# Substitutions in a nanobody against a HicA family toxin

The target was a HicA family toxin from a type II toxin-antitoxin system of Bacillota, and the starting design was a 117-residue nanobody (VHH). All structures and outcomes here were predicted by computation, and none was tested in the laboratory.

Target sequence: MPHYEKLYRKMKNNPKDVRFEDLEKLMTRVGGFETLPGKGDHVVFVHPDTGVQITVDTRGKRKPLKRYIVNDCLKLFDELNPDFGKEE

Starting design: QLQLVESGGGLVQAGGSLRLSCTASGSNYNMGWFRQGPGKEREFVASISADGDDTYYVDSVKGRFTISRDNAKNTLYLQMNSLKSEDTAVYYCAAAEASYISRYDHWGKGTRVTVSS

Co-folded model of the target and the binder:
């Protein structure tokens, strides 16, 4: 999983420059989340094992996500995946 | 304090249908169904937003299960069609405060569904 650890660190280090596609990859391919459509430009990440959900304004997917959205998604990711990235 | 009471479980043959209900003592919650099969960890099944507009289903139940709610009655439903033996589980109603981050902190005691071949 070195590819996703690099992606994770990039997001942690520069949360203001994260687009939805990269966040979605981390959350779904490693984080255990699935997506469902929300209203308008929103997407919902749901964690099927726990039922934890976060609704993300994708900003049309072309613009960087707002920093607090990235940070909140990473907090949930860290909580649900506590061993990820700890070997560094 | 929010109270959740499930009903509608029972014994049904494969291919059959059941409708689960969950009454809540309050409103303004995102609601979901979880299930725990024999010897398995609890898993998420479906969810619906507090206003009823947004639904989600795990892949294994898509097209067979429909979640809905009646906010006037504070009642959550799960219509289960085309039931399979692997759907056998105790089904739990769960609720989370309606916010942009939700955690299911409120749980019912569960209702048992058994699907026989």
């Amino acid at each position: 999983m070195p590819h996703y650890e690099k992606l994770y660190r990039k997001m942690k280090n520069n949360p203001k420059d994260v687009r939805f596609e990269d966040l979605e990859k981390l959350m779904t391919r490693v984080g255990g989340f699935e997506t469902l459509p929300g209203k308008g430009d929103h997407v919902v990440f749901v964690h099927p094992d726990t039922g934890v959900q976060i609704t993300v304004d994708t900003r049309g997917k072309r613009k960087p996500l707002k920093r607090y959205i990235v940070n909140d998604c990473l907090k949930l990711f860290d909580e649900l995946n506590p061993d990820f990235g700890k070997e560094e | 304090q929010l109270q959740l009471v499930e009903s509608g479980g029972g014994l049904v043959q494969a291919g059959g249908s059941l409708r689960l209900s969950c009454t809540a003592s309050g409103s303004n919650y995102n609601m979901g169904w979880f299930r725990q099969g024999p010897g398995k960890e609890r898993e998420f099944v479906a969810s619906i937003s507090a206003d009823g507009d947004d639904t989600y289903y795990v892949d294994s139940v898509k097209g067979r299960f429909t979640i809905s709610r009646d906010n006037a009655k504070n009642t959550l439903y799960l219509q289960m069609n085309s039931l399979k033996s692997e759907d056998t589980a105790v089904y739990y109603c769960a609720a989370a405060e309606a916010s942009y981050i939700s955690r299911y902190d409120h749980w019912g005691k569960g209702t048992r569904v058994t699907v026989s071949s």

Both chains are numbered sequentially, without an antibody numbering scheme. The binder's third hypervariable loop lay along a target strand, with Y100 and S102 making backbone-to-backbone hydrogen bonds to target T55 and Q53, respectively. Binder Y100 and I101 rested on target I54 and the adjacent helix, while binder R103 paired with target E79. Binder S47 and Y104 hydrogen-bonded to target Q53. Elsewhere, binder F34 met target G51, binder F44 met target V46 and P48, binder Y56 covered target T35 and L36, and binder D51 paired with target K39.

1. The first candidate, Y104D, replaced a tyrosine that rested on target G51 and hydrogen-bonded to Q53. In short, the prediction was far worse, and the starting design remained the current lead. No reliable pose emerged, but aspartate probably both removed a broad ring contact and put a charge where it was poorly tolerated.

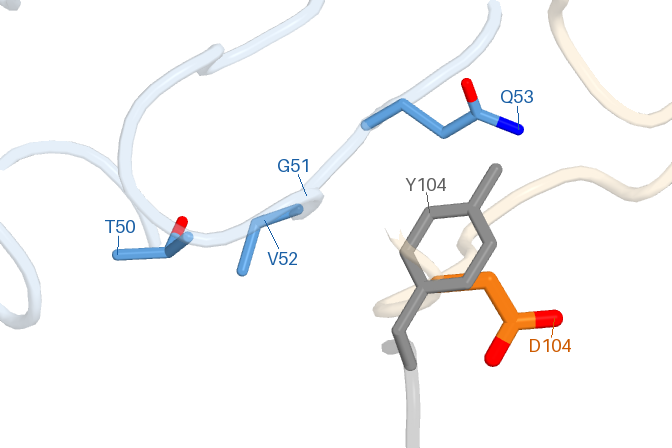
Y104D near target G51 and Q53, with the old side chain in gray, the new one in orange and target residues in blue. Dashes in these pictures mark polar contacts in a single prediction; the description keeps to bonds found in a majority of the models.

2. Y100W enlarged a ring that touched target I54, Y68 and D72 and hydrogen-bonded to D72. Predicted binding was about the same, so the lead was unchanged. Tryptophan kept the bonds to target D72 and the T55 backbone but packed against I54 and T55. The pose shifted, adding contacts for binder F44 and Y56 that may have offset the lost helix packing.

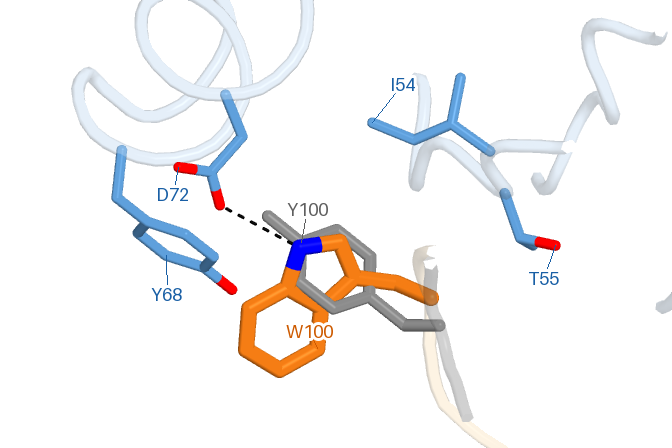
Y100W among target I54, T55, Y68 and D72.

3. R103L exchanged the arginine salt-bridged to target E79 for a neutral side chain. This variant was predicted to engage the target less strongly than the current lead and was dropped. It could not be placed with confidence; plausibly, nothing in this version of the loop compensated for the missing charge pair.

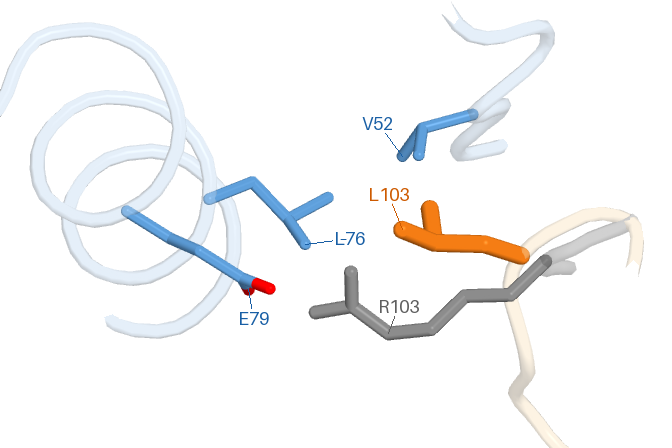
R103L laid onto the earlier pose, beside target V52, L76 and E79.

4. Y104S put a small hydroxyl-bearing residue in place of the tyrosine on target G51 and Q53. The swap was expected to leave a far weaker binder and was set aside. Its pose was uncertain, but the result suggested that a hydroxyl was of little use without the ring's reach and surface.

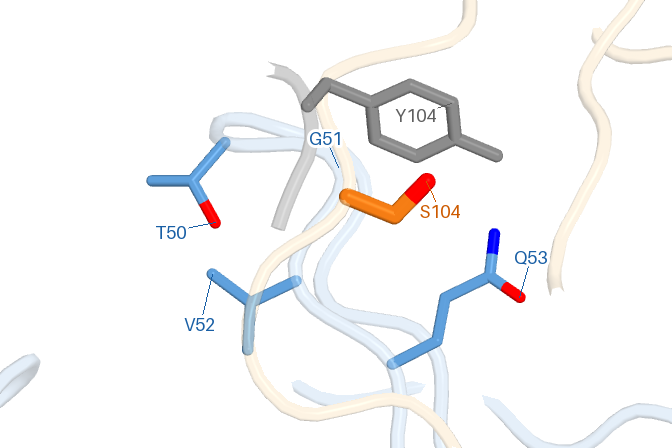
Y104S beside target T50, G51, V52 and Q53.

5. Y56R, I101F and S102L came together. The tyrosine had covered target T35 and L36, the isoleucine had touched target I54, D72 and L76, and the serine had paired with the target Q53 backbone. Computed affinity fell sharply, and the lead stood. Without a dependable structure, no single substitution could be blamed.

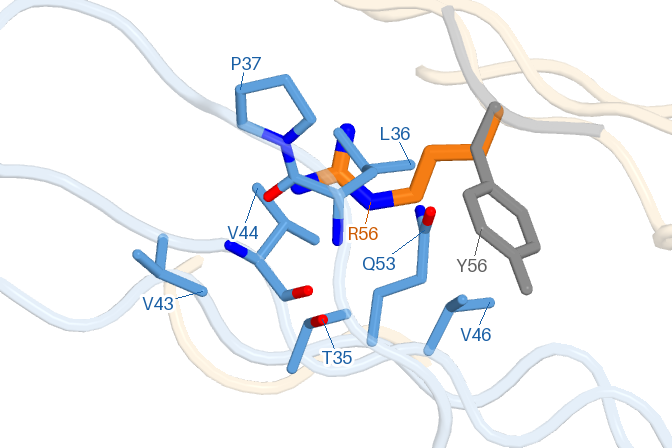
Y56R laid onto the earlier pose, near target T35, L36, V44 and V46.

6. D54S changed a binder aspartate that only grazed target P37, G38 and K39. Modelled engagement was comparable to that of the current lead, which stayed in place. Serine hydrogen-bonded to the backbone of target P37, perhaps gaining little because water could satisfy the same groups.

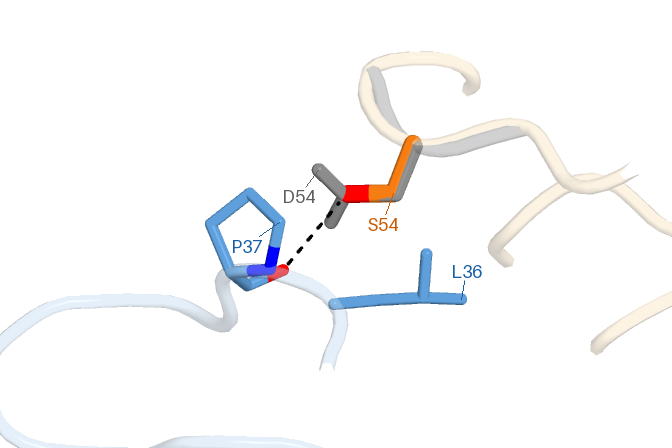
D54S near target L36 and P37, with the old binder laid onto the new pose.

7. D51Q, I101V and Y104T altered, respectively, the salt bridge to target K39, the packing against target I54, D72 and L76, and the contacts with target G51 and Q53. In a word, the prediction was worse, and none was kept. No trustworthy pose resulted. Losing the charge or shrinking either packing residue could have contributed.

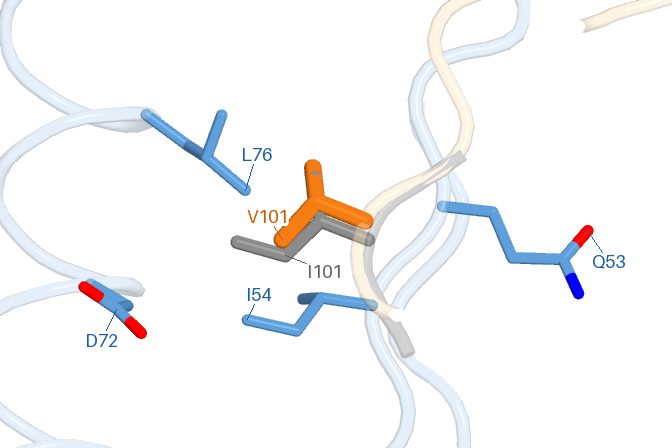
I101V beside target Q53, I54, D72 and L76.

8. Y56D replaced the ring lying over target T35 and L36. Predicted binding was far weaker, leaving the lead as it was. The binding geometry was unresolved, but a short, charged side chain was probably a poor partner for the target's nonpolar leucine.

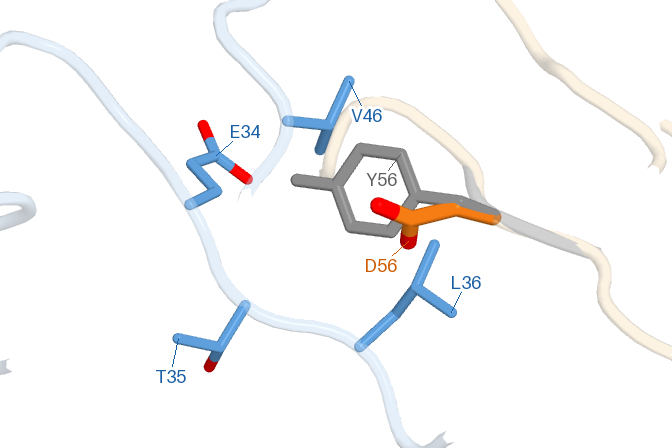
Y56D laid onto the earlier pose, near target E34, T35, L36 and V46.

9. N30L, at a residue that just brushed target Q53, was combined with D51Q and Y104T, at the partners of target K39 and of G51 and Q53. The variant was predicted to engage less strongly than the current lead and was not retained. It had no convincing pose. The two substitutions shared with candidate 7 were plausible causes, though neither was tested alone.

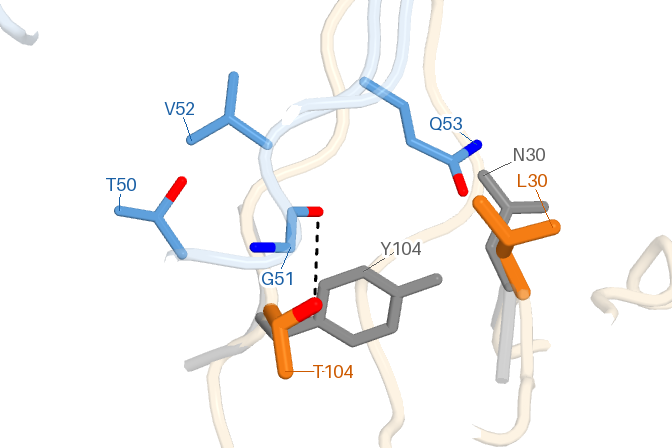
Y104T and N30L near target T50, G51, V52 and Q53.

10. Y104L placed an aliphatic side chain where tyrosine met target G51 and Q53. This was expected to make a far weaker binder, so the starting design still led. No secure placement was found. Hydrophobicity alone apparently could not stand in for the flat ring and its hydroxyl.

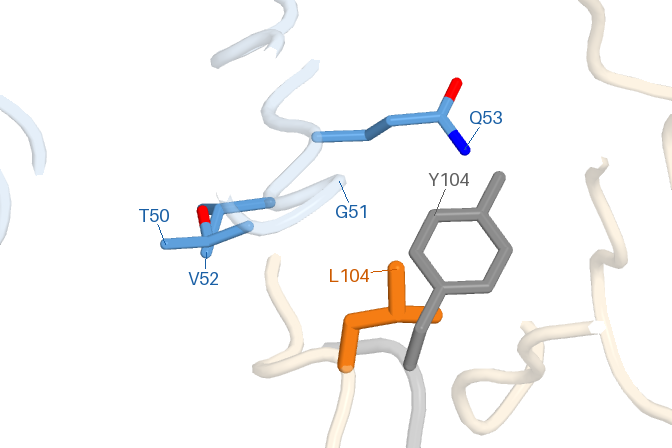
Y104L beside target T50, G51, V52 and Q53.

11. D54L replaced the binder aspartate that skimmed target P37, G38 and K39. Predicted affinity rose greatly, and this candidate became the current lead. Leucine settled against target L36 and V44, while binder F44 gained target T50 and G51 and binder Y56 gained target P48. Since serine had also removed the charge without benefit, covering the nonpolar patch was the likelier explanation.

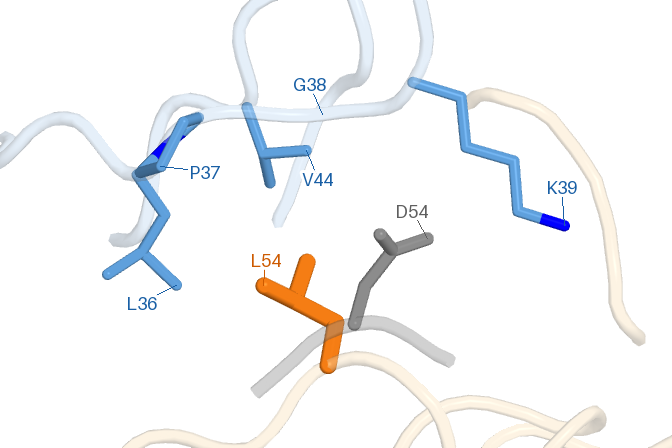
D54L among target L36, P37, G38, K39 and V44.

12. L54D, S102V and R103L were applied to that lead. Binder L54 had covered target L36 and V44, S102 had paired with the target Q53 backbone, and R103 had bridged to target E79. Modelled engagement improved, and all three were carried forward. The restored aspartate made no steady contact, valine kept the backbone bond while packing against target Q53, and the new leucine reached target V52. R103L alone had been unfavorable, so valine may have supplied the gain or helped its neighbor fit; the two could not be separated.

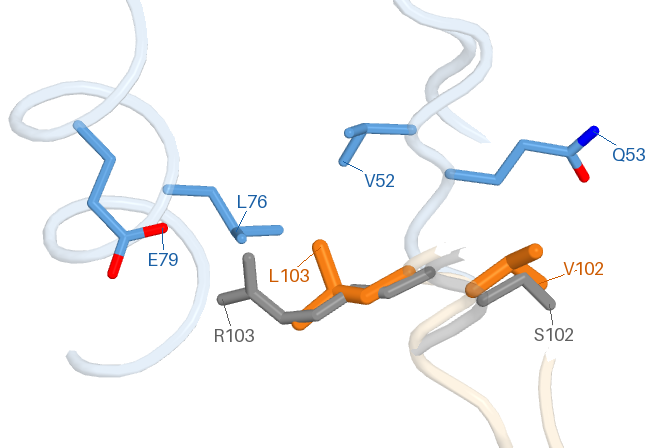
S102V and R103L beside target V52, Q53, L76 and E79.

13. Y100H changed a tyrosine that now touched target I54, Y68 and I69 and hydrogen-bonded to D72 and the T55 backbone. Put simply, the prediction was worse, and tyrosine stayed. Histidine preserved both bonds but no longer reached target I69, suggesting that the smaller, more polar ring buried too little nonpolar surface.

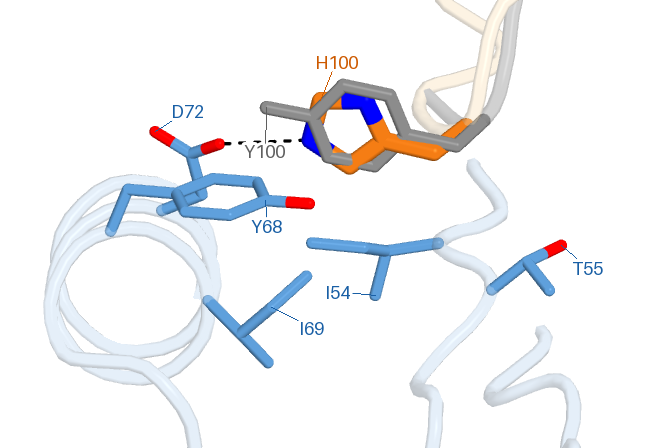
Y100H among target I54, T55, Y68, I69 and D72.

14. D54L was made in the current lead, where the aspartate had no lasting target contact. Predicted binding was stronger, and this candidate took the lead. Leucine again covered target L36 and V44, and binder Y56 gained packing against target E34. The benefit of this patch appeared to add to that of the altered loop.

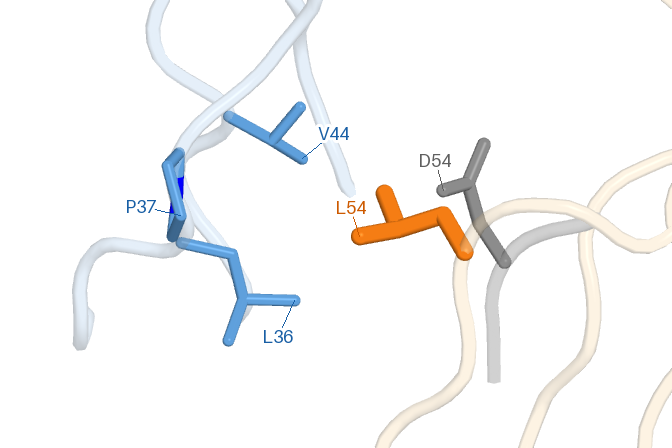
D54L beside target L36, P37 and V44.

15. Y56W, L103V and Y104L were combined. Binder Y56 had touched target E34, L36, V46 and P48, with a hydrogen bond to E34; binder L103 and Y104 had rested on target V52 and G51, respectively. The variant was predicted to engage far less strongly than the current lead and was discarded. Its pose could not be established. Y104L had been very costly alone and might have sufficed, leaving the other two unjudged.

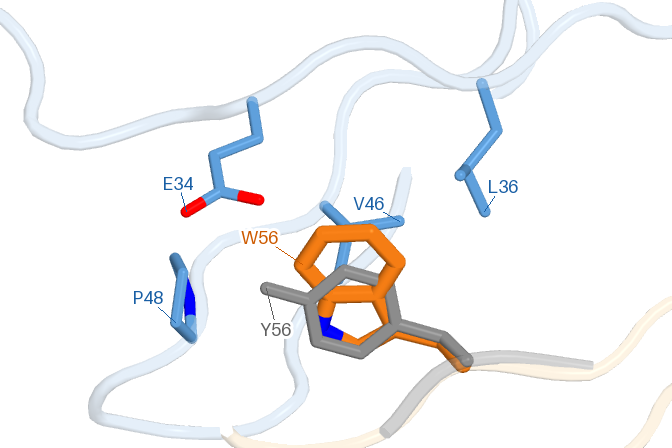
Y56W laid onto the earlier pose, near target E34, L36, V46 and P48.

16. L103M exchanged the leucine on target V52 for a more flexible side chain. The swap was expected to leave about as good a binder, and the lead did not change. Methionine also lay against target V52, so this contact seemed to accept more than one nonpolar shape.

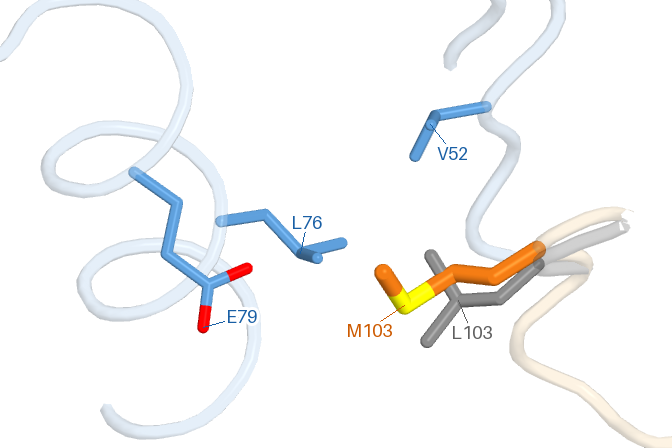
L103M beside target V52, L76 and E79.

17. L54I, Y100F and L103I came together. The leucines had covered target L36 and V44, and target V52, respectively; the tyrosine had touched target I54, Y68 and I69 and bonded to D72 and T55. Computed affinity held roughly steady, and the lead was retained. Binder I54 only skimmed its patch, while binder I103 kept target V52. Phenylalanine preserved the ring contacts and backbone bond, and packed against target D72 instead of hydrogen-bonding to it. The hydroxyl thus seemed dispensable, although opposing effects could have cancelled.

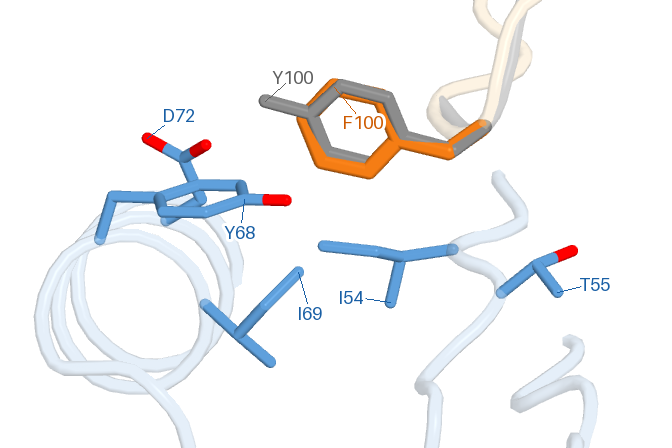
Y100F among target I54, T55, Y68, I69 and D72.

18. L103P put proline in place of the leucine resting on target V52. Modelled engagement was greatly reduced relative to the current lead, and leucine stayed. No credible pose was obtained. Proline restricts the backbone and lacks an amide hydrogen, so it may have distorted the neighboring stretch that paired with the target strand.

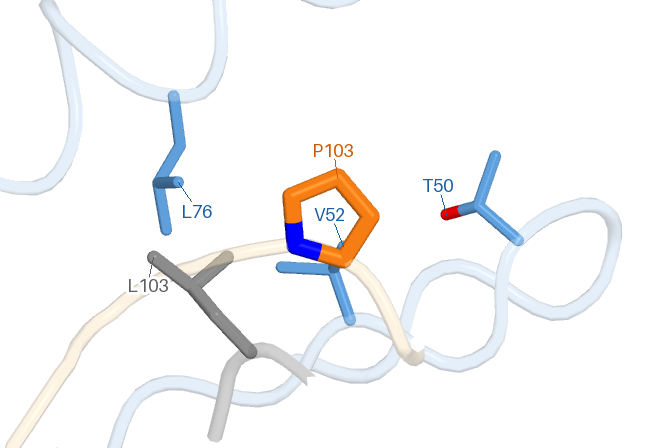
L103P near target T50, V52 and L76.

The best design overall was candidate 14, which carried D54L, S102V and R103L and was predicted to bind far better than the starting design.

Final design: QLQLVESGGGLVQAGGSLRLSCTASGSNYNMGWFRQGPGKEREFVASISADGDLTYYVDSVKGRFTISRDNAKNTLYLQMNSLKSEDTAVYYCAAAEASYIVLYDHWGKGTRVTVSS

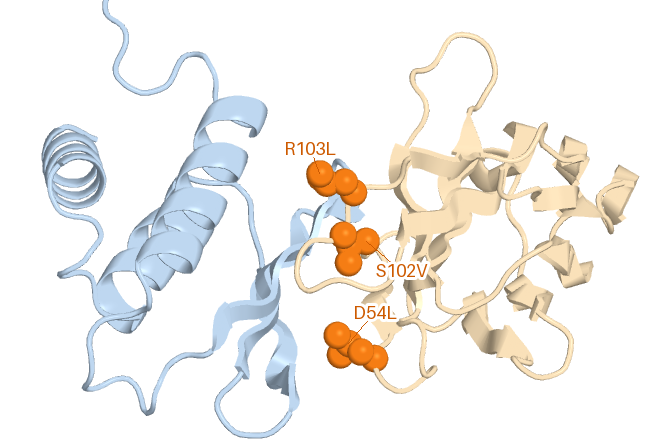
The final complex, with the target in pale blue, the binder in pale orange and the side chains changed by D54L, S102V and R103L as orange spheres.

For this target, the predictions favored a loop paired backbone to backbone with target Q53 and T55, surrounded by nonpolar packing. Binder position 100 suited a large aromatic ring against target I54: tyrosine served, tryptophan was comparable, and phenylalanine was tolerated in combination. Valine at 102 and leucine at 103 were favored as a pair, covering target Q53 and V52, with methionine and probably isoleucine acceptable at 103. Binder F34, F44, S47 and I101 also lined the interface, but none was varied alone.

The predictions further favored leucine at binder position 54, over target L36 and V44, and keeping the tyrosines at 56 and 104, the former spanning target E34, L36, V46 and P48 and the latter lying on target G51. They argued against aspartate at binder position 56, histidine at 100, proline at 103, smaller nonaromatic residues at 104, and trading R103 for leucine while serine remained at 102.